# Reshaping a minibinder on a DUF3445 protein

The surface this binder covers is a mix of short helices and loops, with aromatic side chains set among charged ones. The target is a DUF3445 domain-containing protein from Bacillales, and the binder is a 64-residue miniprotein. All structures and binding effects here are computed; none is measured.

Target sequence: MKWIDNLESFPYPFKGSTYRYSNNSIPMKTPLCVEVTPDYKEEMQLKRTLLNHHAERCYQSLPHTITGQWEIVELVIDHLAAQYPDQFSVEKNGSKWTFNNKILEEKQEFTFGGESTLPEEPLAFISRHVQEDLILMMQRDGDLYLDAGQLCFPANWSLAFNLGMKFKSIHHPIPGFKEEGLDDRILQFLMRLEVGNPWERKNWSLMAGDRLDTSLETFDQWGKLRKQVTKENAGELVHIRVEVQKLFRLPRTNSILFTIHTHLLSLENLVSNREWLKQFHDILSELPPHITDYKGISLYKNEVLKYLSEQLESGKVV

Starting binder: MSKEKKLAKAKTHLKIFISYAEMYDDNNGKNFGFSFDGEIDSKETLEKLYKQADKALKDYLEDD

Folding the sequences together gives this model.
Amino acid sequence: MKWIDNLESFPYPFKGSTYRYSNNSIPMKTPLCVEVTPDYKEEMQLKRTLLNHHAERCYQSLPHTITGQWEIVELVIDHLAAQYPDQFSVEKNGSKWTFNNKILEEKQEFTFGGESTLPEEPLAFISRHVQEDLILMMQRDGDLYLDAGQLCFPANWSLAFNLGMKFKSIHHPIPGFKEEGLDDRILQFLMRLEVGNPWERKNWSLMAGDRLDTSLETFDQWGKLRKQVTKENAGELVHIRVEVQKLFRLPRTNSILFTIHTHLLSLENLVSNREWLKQFHDILSELPPHITDYKGISLYKNEVLKYLSEQLESGKVV
Amino acid sequence: MSKEKKLAKAKTHLKIFISYAEMYDDNNGKNFGFSFDGEIDSKETLEKLYKQADKALKDYLEDD
Repeated sequence: MKWIDNLESFPYPFKGSTYRYSNNSIPMKTPLCVEVTPDYKEEMQLKRTLLNHHAERCYQSLPHTITGQWEIVELVIDHLAAQYPDQFSVEKNGSKWTFNNKILEEKQEFTFGGESTLPEEPLAFISRHVQEDLILMMQRDGDLYLDAGQLCFPANWSLAFNLGMKFKSIHHPIPGFKEEGLDDRILQFLMRLEVGNPWERKNWSLMAGDRLDTSLETFDQWGKLRKQVTKENAGELVHIRVEVQKLFRLPRTNSILFTIHTHLLSLENLVSNREWLKQFHDILSELPPHITDYKGISLYKNEVLKYLSEQLESGKVV
Repeated sequence: MSKEKKLAKAKTHLKIFISYAEMYDDNNGKNFGFSFDGEIDSKETLEKLYKQADKALKDYLEDD
């Protein structure tokens, strides 16, 4: 399966030529938790294959999350039907709902809140209709916990490992992180997130290859490519990977929906934009060693820099 | 949980541990990645992953 990277649609994450050490969350102008892209059918085919054949890896929940899962179903269906009325519709007759996915030609009738009226748990059901990964964070005991999730396209992490763990903060490998109170600020930001005021951010990394599923469980299928990067193949082999991350407060359970939409762009496509080439080269050149270690790019960063430098010098007049 | 599911769980946690250990070594023992458990301590993360895998394996073996 091949992903089409498009310069016009790619969520380019850099605002200048320096690496930023901030949370970079911004308030959303249009509070849409999920988006439909031209890759919808292909990504859903992959996601459903993963959910069917690797369910324990890709979907887990704790028993107390069912009400929050129904909130996610409501939010997602309402957003899809409102934003994409030609592709999705919902009819609500009291508690009886009929959801129509016109892209996949699928209709589902269910009773809202009626667990046995869906073919699976509410979060698992709705996950089969959106491209994003969906994480439910429950607020309890003054903290946030990852208590349910659908995770098909992670960047080198695992749902199975993290289920039930408290979310202390979005960890940032800056020296003195704890001493400066930055982790407390991130948690307080999440704890103050209000219904109707969602936020988004972009998280970037590099990867060798074009695989969407880079979970820890599948490392034997993608890890070796990191050691095969050379300046000669970096344009084709290495991709910038951007997660568009969105955060929504759920009113009934006071939970947070965390959605993740992964985007890939090959380096050879990125460098066709000369401004992006210069910005990315400069950012990558100045990354502190602990940031390159944190992002897991130390193995091939130097070969990528050689590639980018050659592209910057390409077409120069002697 | 069935014996088959216990084995699948044990295999999963062993794979996660091995994958993280290889990345840790590839990263020269430096911290990396993401954890909902708080700040990144990759050595401590490896120890937690080992304990999870050990427990899953023991659960499978005790079903015999």

The binder's first helix lies along target L216, E217 and F219, its central loop runs past W157 and Y294, and its second helix rests against F161. Mutations are always in the binder, and each round is compared with the current lead.

## Round 1: F to P at position 36

This loop mutation is predicted to increase binding. Binder F36 lay against target M137, L146 and F167 and made backbone hydrogen bonds with N162 and K168. Proline gives these up and meets N203 as the pose shifts, while binder N31 reaches target I174 and binder K48 bonds to the S169 backbone. Proline restricts the backbone, so it may favor a loop shape that seats better. It is carried forward.

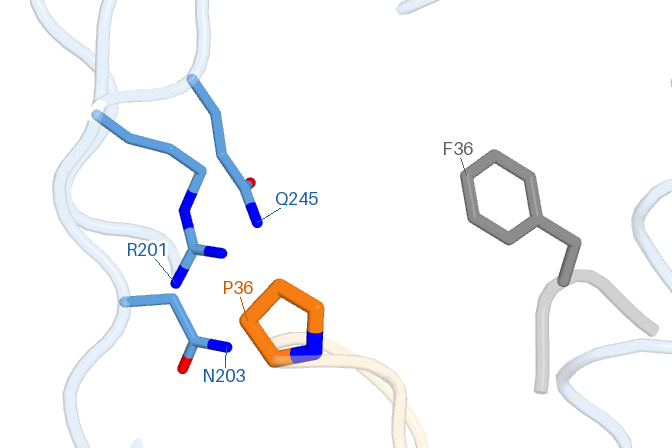
F to P at position 36 near target R201, N203 and Q245, with the old binder overlaid on the new pose (old side chain gray, new orange, target blue). These views use one predicted model apiece and draw its polar contacts as dashes; the text follows the consensus of the predictions, so the two can differ.

## Round 2: M to E at position 23, F to D at 32, S to N at 35, D to E at 37

The prediction is far worse binding, and the variant cannot be placed reliably. In the lead, binder M23 sits against target N156, F219 and W222, and binder F32 against Y294. Putting carboxylates on those largely aromatic surfaces is probably costly. Binder S35's backbone bond to Y294 and D37's slight contacts may also be disturbed, so no single mutation takes the blame. The lead stands.

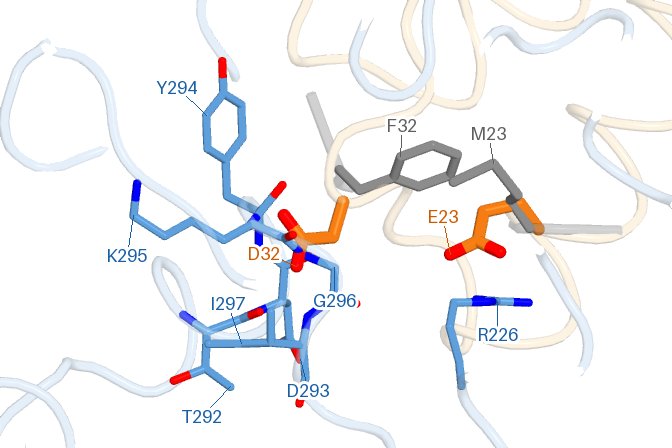
F to D at position 32 and M to E at 23, overlaid on the earlier pose near target R226 and T292 through I297.

## Round 3: F to I at position 32

The modelled interface is plausibly more stable. This loop position trades target Y294 for G296, and binder F34 picks up F161, although binder M23 loses W222 and N31 loses I174. A compact hydrophobic side chain may fit better against glycine's exposed backbone. Isoleucine stays.

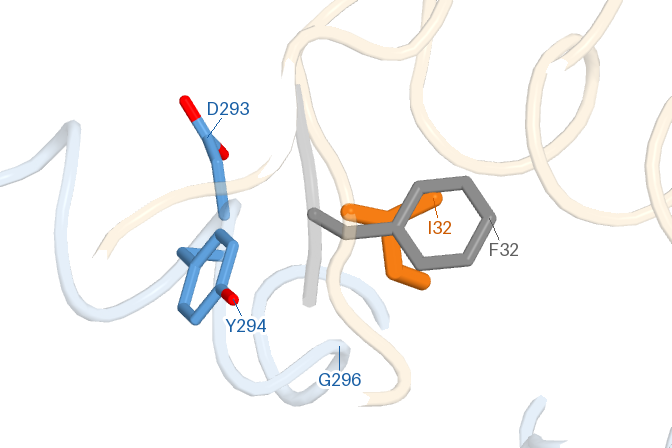
F to I at position 32 beside target D293, Y294 and G296.

## Round 4: F to S at position 34, S to G at 35

Predicted affinity improves over the current lead. Binder F34 covered target N156, W157 and F161; serine instead hydrogen-bonds to the N156 backbone. Position 35 moves from grazing H171 and Y294 to grazing W157. Binder G33 also gains a bond to N156, and P36 settles against W157 and F167. Smaller residues seem to let the loop lie closer, though their contributions cannot be separated. Both are kept.

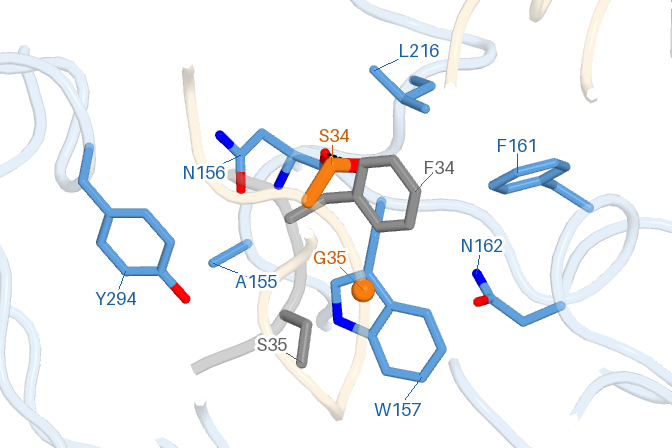
F to S at position 34 and S to G at 35, with target residues including N156, W157 and F161.

## Round 5: N to D at position 31

Computed binding is about the same. Either residue only brushes target D293 and Y294, so the added charge seems to matter little at this edge of the loop. The lead is unchanged.

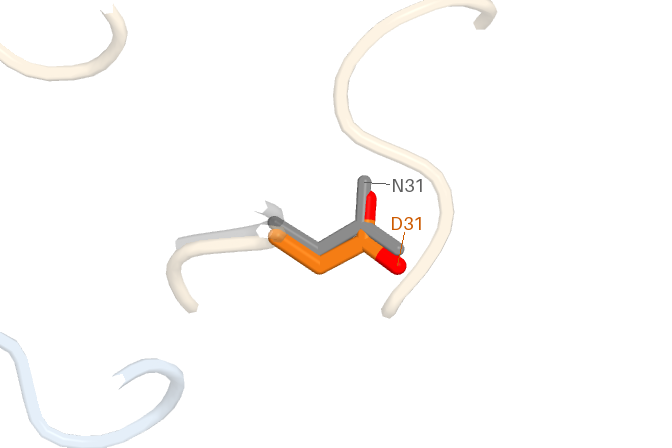
N to D at position 31, with no target residue close enough to draw.

## Round 6: G to R at position 35

According to the prediction, this variant binds worse. Where glycine skimmed target W157, arginine hydrogen-bonds to N162 and leans on I170, but binder P36 loses F167. The new contacts apparently cannot pay for fitting a long, charged side chain into this loop. Glycine remains.

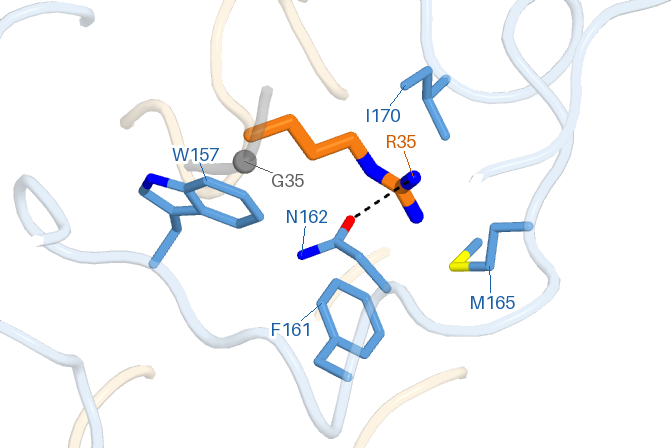
G to R at position 35 among target W157, F161, N162, M165 and I170.

## Round 7: E to F at position 22

Predicted binding decreases. Both side chains meet target F219 from the first helix, so the ring finds no new partner, while binder G33 loses its bond to N156. The contacts do not make clear how these changes connect. Glutamate stays.

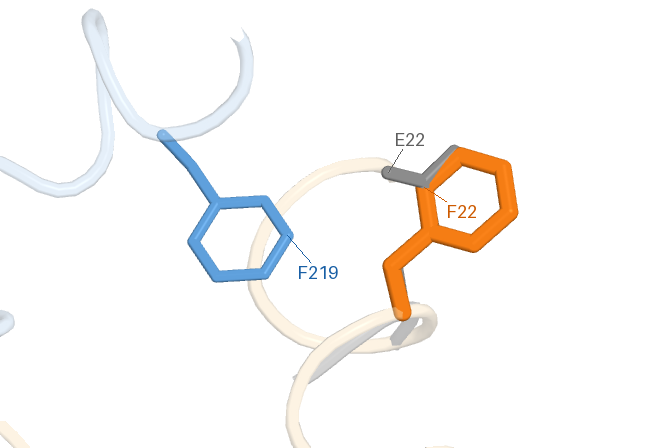
E to F at position 22 beside target F219.

## Round 8: T to S at position 12, H to M at 13, E to L at 22, L to F at 49

This set is expected to bind worse. Binder position 12 loses its faint contact with target A160, while 13 and 22 keep A160 and F219, respectively. In the second helix, F49 adds target L216 to F161, but binder T45 loses F161. The larger ring may displace its neighbor, though losing E22 could equally be responsible. None is kept.

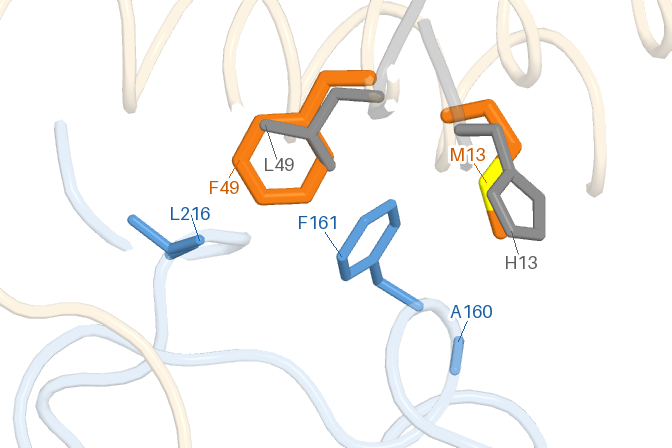
L to F at position 49 and H to M at 13 near target A160, F161 and L216.

## Round 9: A to R at position 8, T to L at 12, N to D at 31, E to H at 39

The predicted interface is plausibly more stable. In the first helix, binder A8 had no lasting contact, whereas arginine forms a salt bridge with target E56. Threonine 12 only skimmed A160 and E217; leucine fills the space against both and reaches E56.

In the loop, binder E39 was unengaged. Histidine, both aromatic and polar, nestles against target F161, M165 and I170 and hydrogen-bonds to N162 and the S169 backbone. Binder P36 gains H171 and F258 while losing F167. Position 31 stays peripheral, so the gain probably comes from some combination of the other three. All four are carried forward.

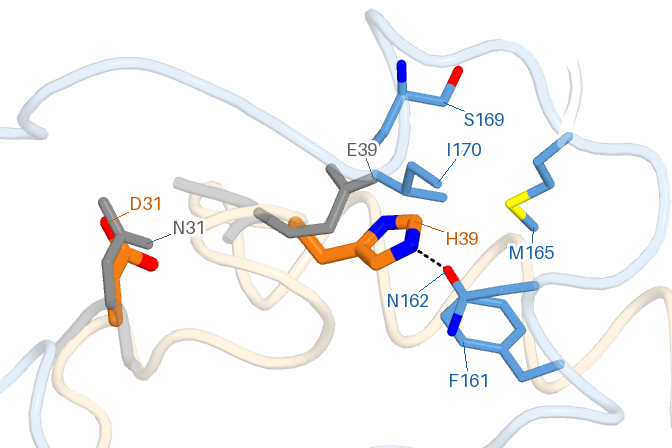
E to H at position 39 and N to D at 31, with target F161, N162, M165, S169 and I170.

## Round 10: T to I at position 45, K to A at 48

Predicted affinity falls below the current lead's. In the second helix, A48 still meets target F161, but I45 hardly reaches the ring that threonine rested on. The first helix gains contacts with E217 and K227, yet binder I16 and Y20 lose L216. This suggests a less favorable seating of the helices, and both mutations are dropped.

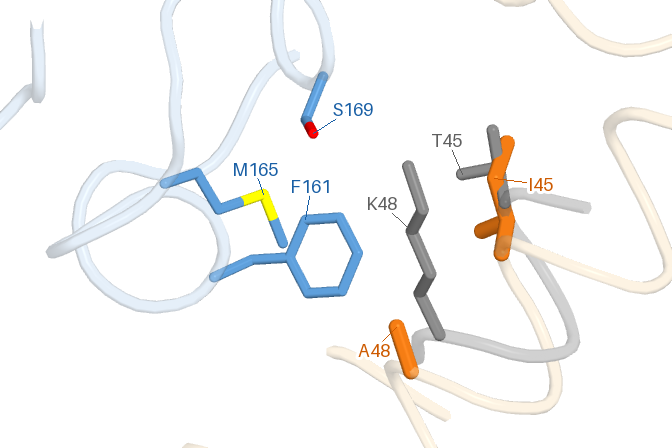
K to A at position 48 and T to I at 45 near target F161, M165 and S169.

## Round 11: E to Q at position 22, L to G at 49

Modelled binding is reduced. Glutamine keeps target F219, but glycine nearly abandons F161 and is a poor helix former. Binder I16 and Y20 now meet F161, perhaps filling the gap, while binder N27, P36 and G38 lose hydrogen bonds to the target. Either mutation could contribute, and neither is kept.

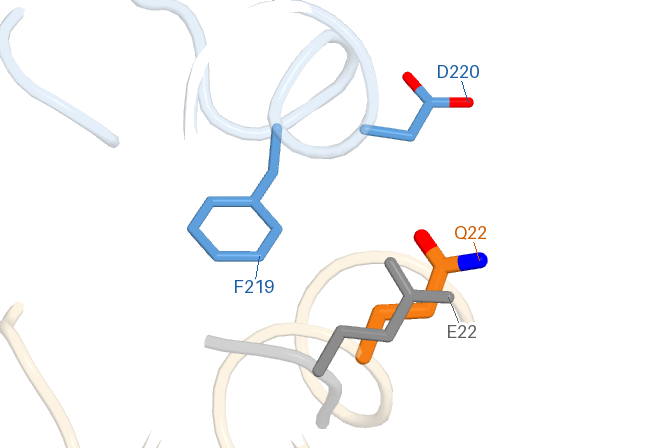
E to Q at position 22 near target F219 and D220.

## Round 12: D to A at position 25, K to A at 48

The prediction shows essentially no difference. Position 25, in the first helix, has no lasting target contact either way, and alanine at 48 meets F161 as lysine did. That points toward I45 as the likelier problem in round 10. The lead stands.

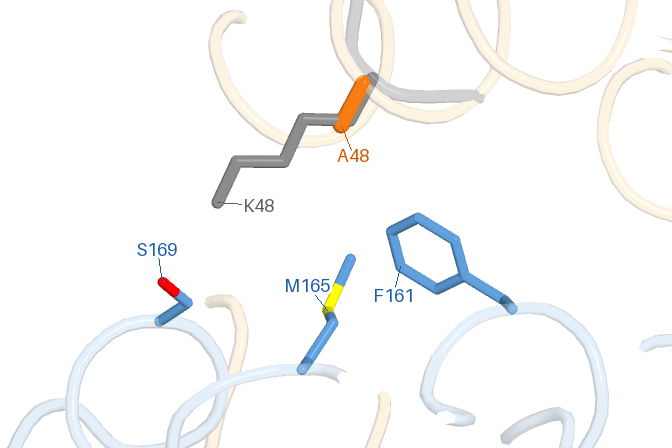
K to A at position 48 near target F161, M165 and S169.

## Round 13: D to S at position 37, L to G at 49

Computed binding decreases. Binder D37 anchored the loop with a salt bridge to target R201, contact with H171 and backbone bonds to H172 and Y294. Serine lacks the charge and only grazes I170 and H171. Glycine again largely vacates F161, and binder N27 and K30 lose D293. Both mutations plausibly cost something, and both are dropped.

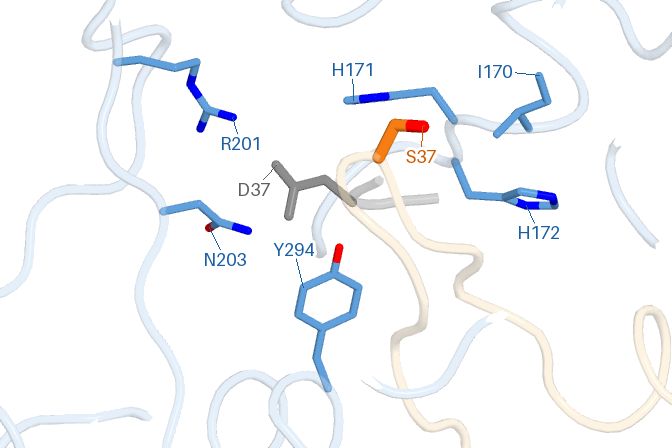
D to S at position 37, with target I170, H171, H172, R201, N203 and Y294.

## Round 14: E to Q at position 22

The variant is expected to bind worse. Contact with target F219 persists, but binder L12 loses E217, P36 loses F258 and H39 loses I170. Every replacement tried here removes a negative charge, so longer-range attraction to target R226 and K227 may matter, though no direct contact shows it. Glutamate stays, and glycine's own cost in round 11 remains uncertain.

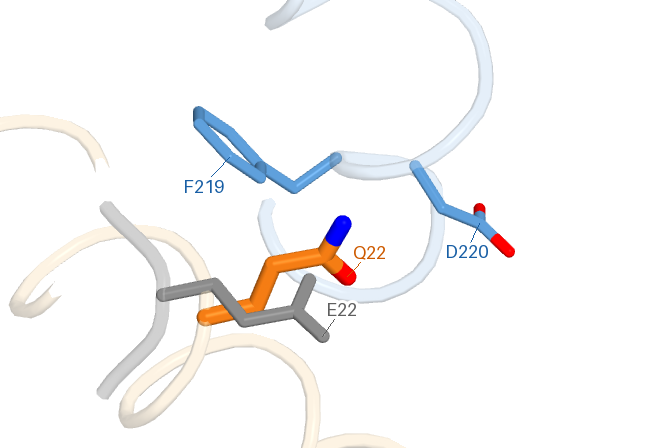
E to Q at position 22 beside target F219 and D220.

## The resulting design

The best design comes from round 9 and combines the mutations of rounds 1, 3, 4 and 9. It is predicted to bind far better than the starting binder, with a confidently modelled interface.

Final binder: MSKEKKLRKAKLHLKIFISYAEMYDDNNGKDIGSGPDGHIDSKETLEKLYKQADKALKDYLEDD

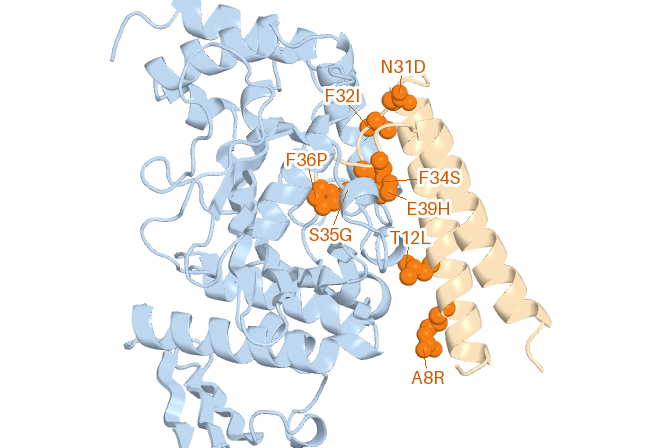
The whole final complex, with the target pale blue, the binder pale orange and the mutated side chains as orange spheres.

## What this target wants

Along the binder's first helix, the predictions favor hydrophobic side chains at 12, 16, 20 and 23, covering target A160, L216 and F219. Charges flank them: binder R8 pairs with target E56, K15 with D220, and D26 with R226 and K227. Position 22 does best as glutamate.

In the loop, they favor a compact hydrophobe at 32, small residues at 34 and 35, proline at 36, an acid at 37 facing target R201, and histidine at 39. The second helix holds target F161 through T45, L49 and Q52, while 25, 31 and 48 appear tolerant.

The predictions argue against arginine at 35 and neutral replacements at 22. Less certainly, because these came in combinations, they disfavor acids at 23 and 32, serine at 37, isoleucine at 45 and glycine at 49.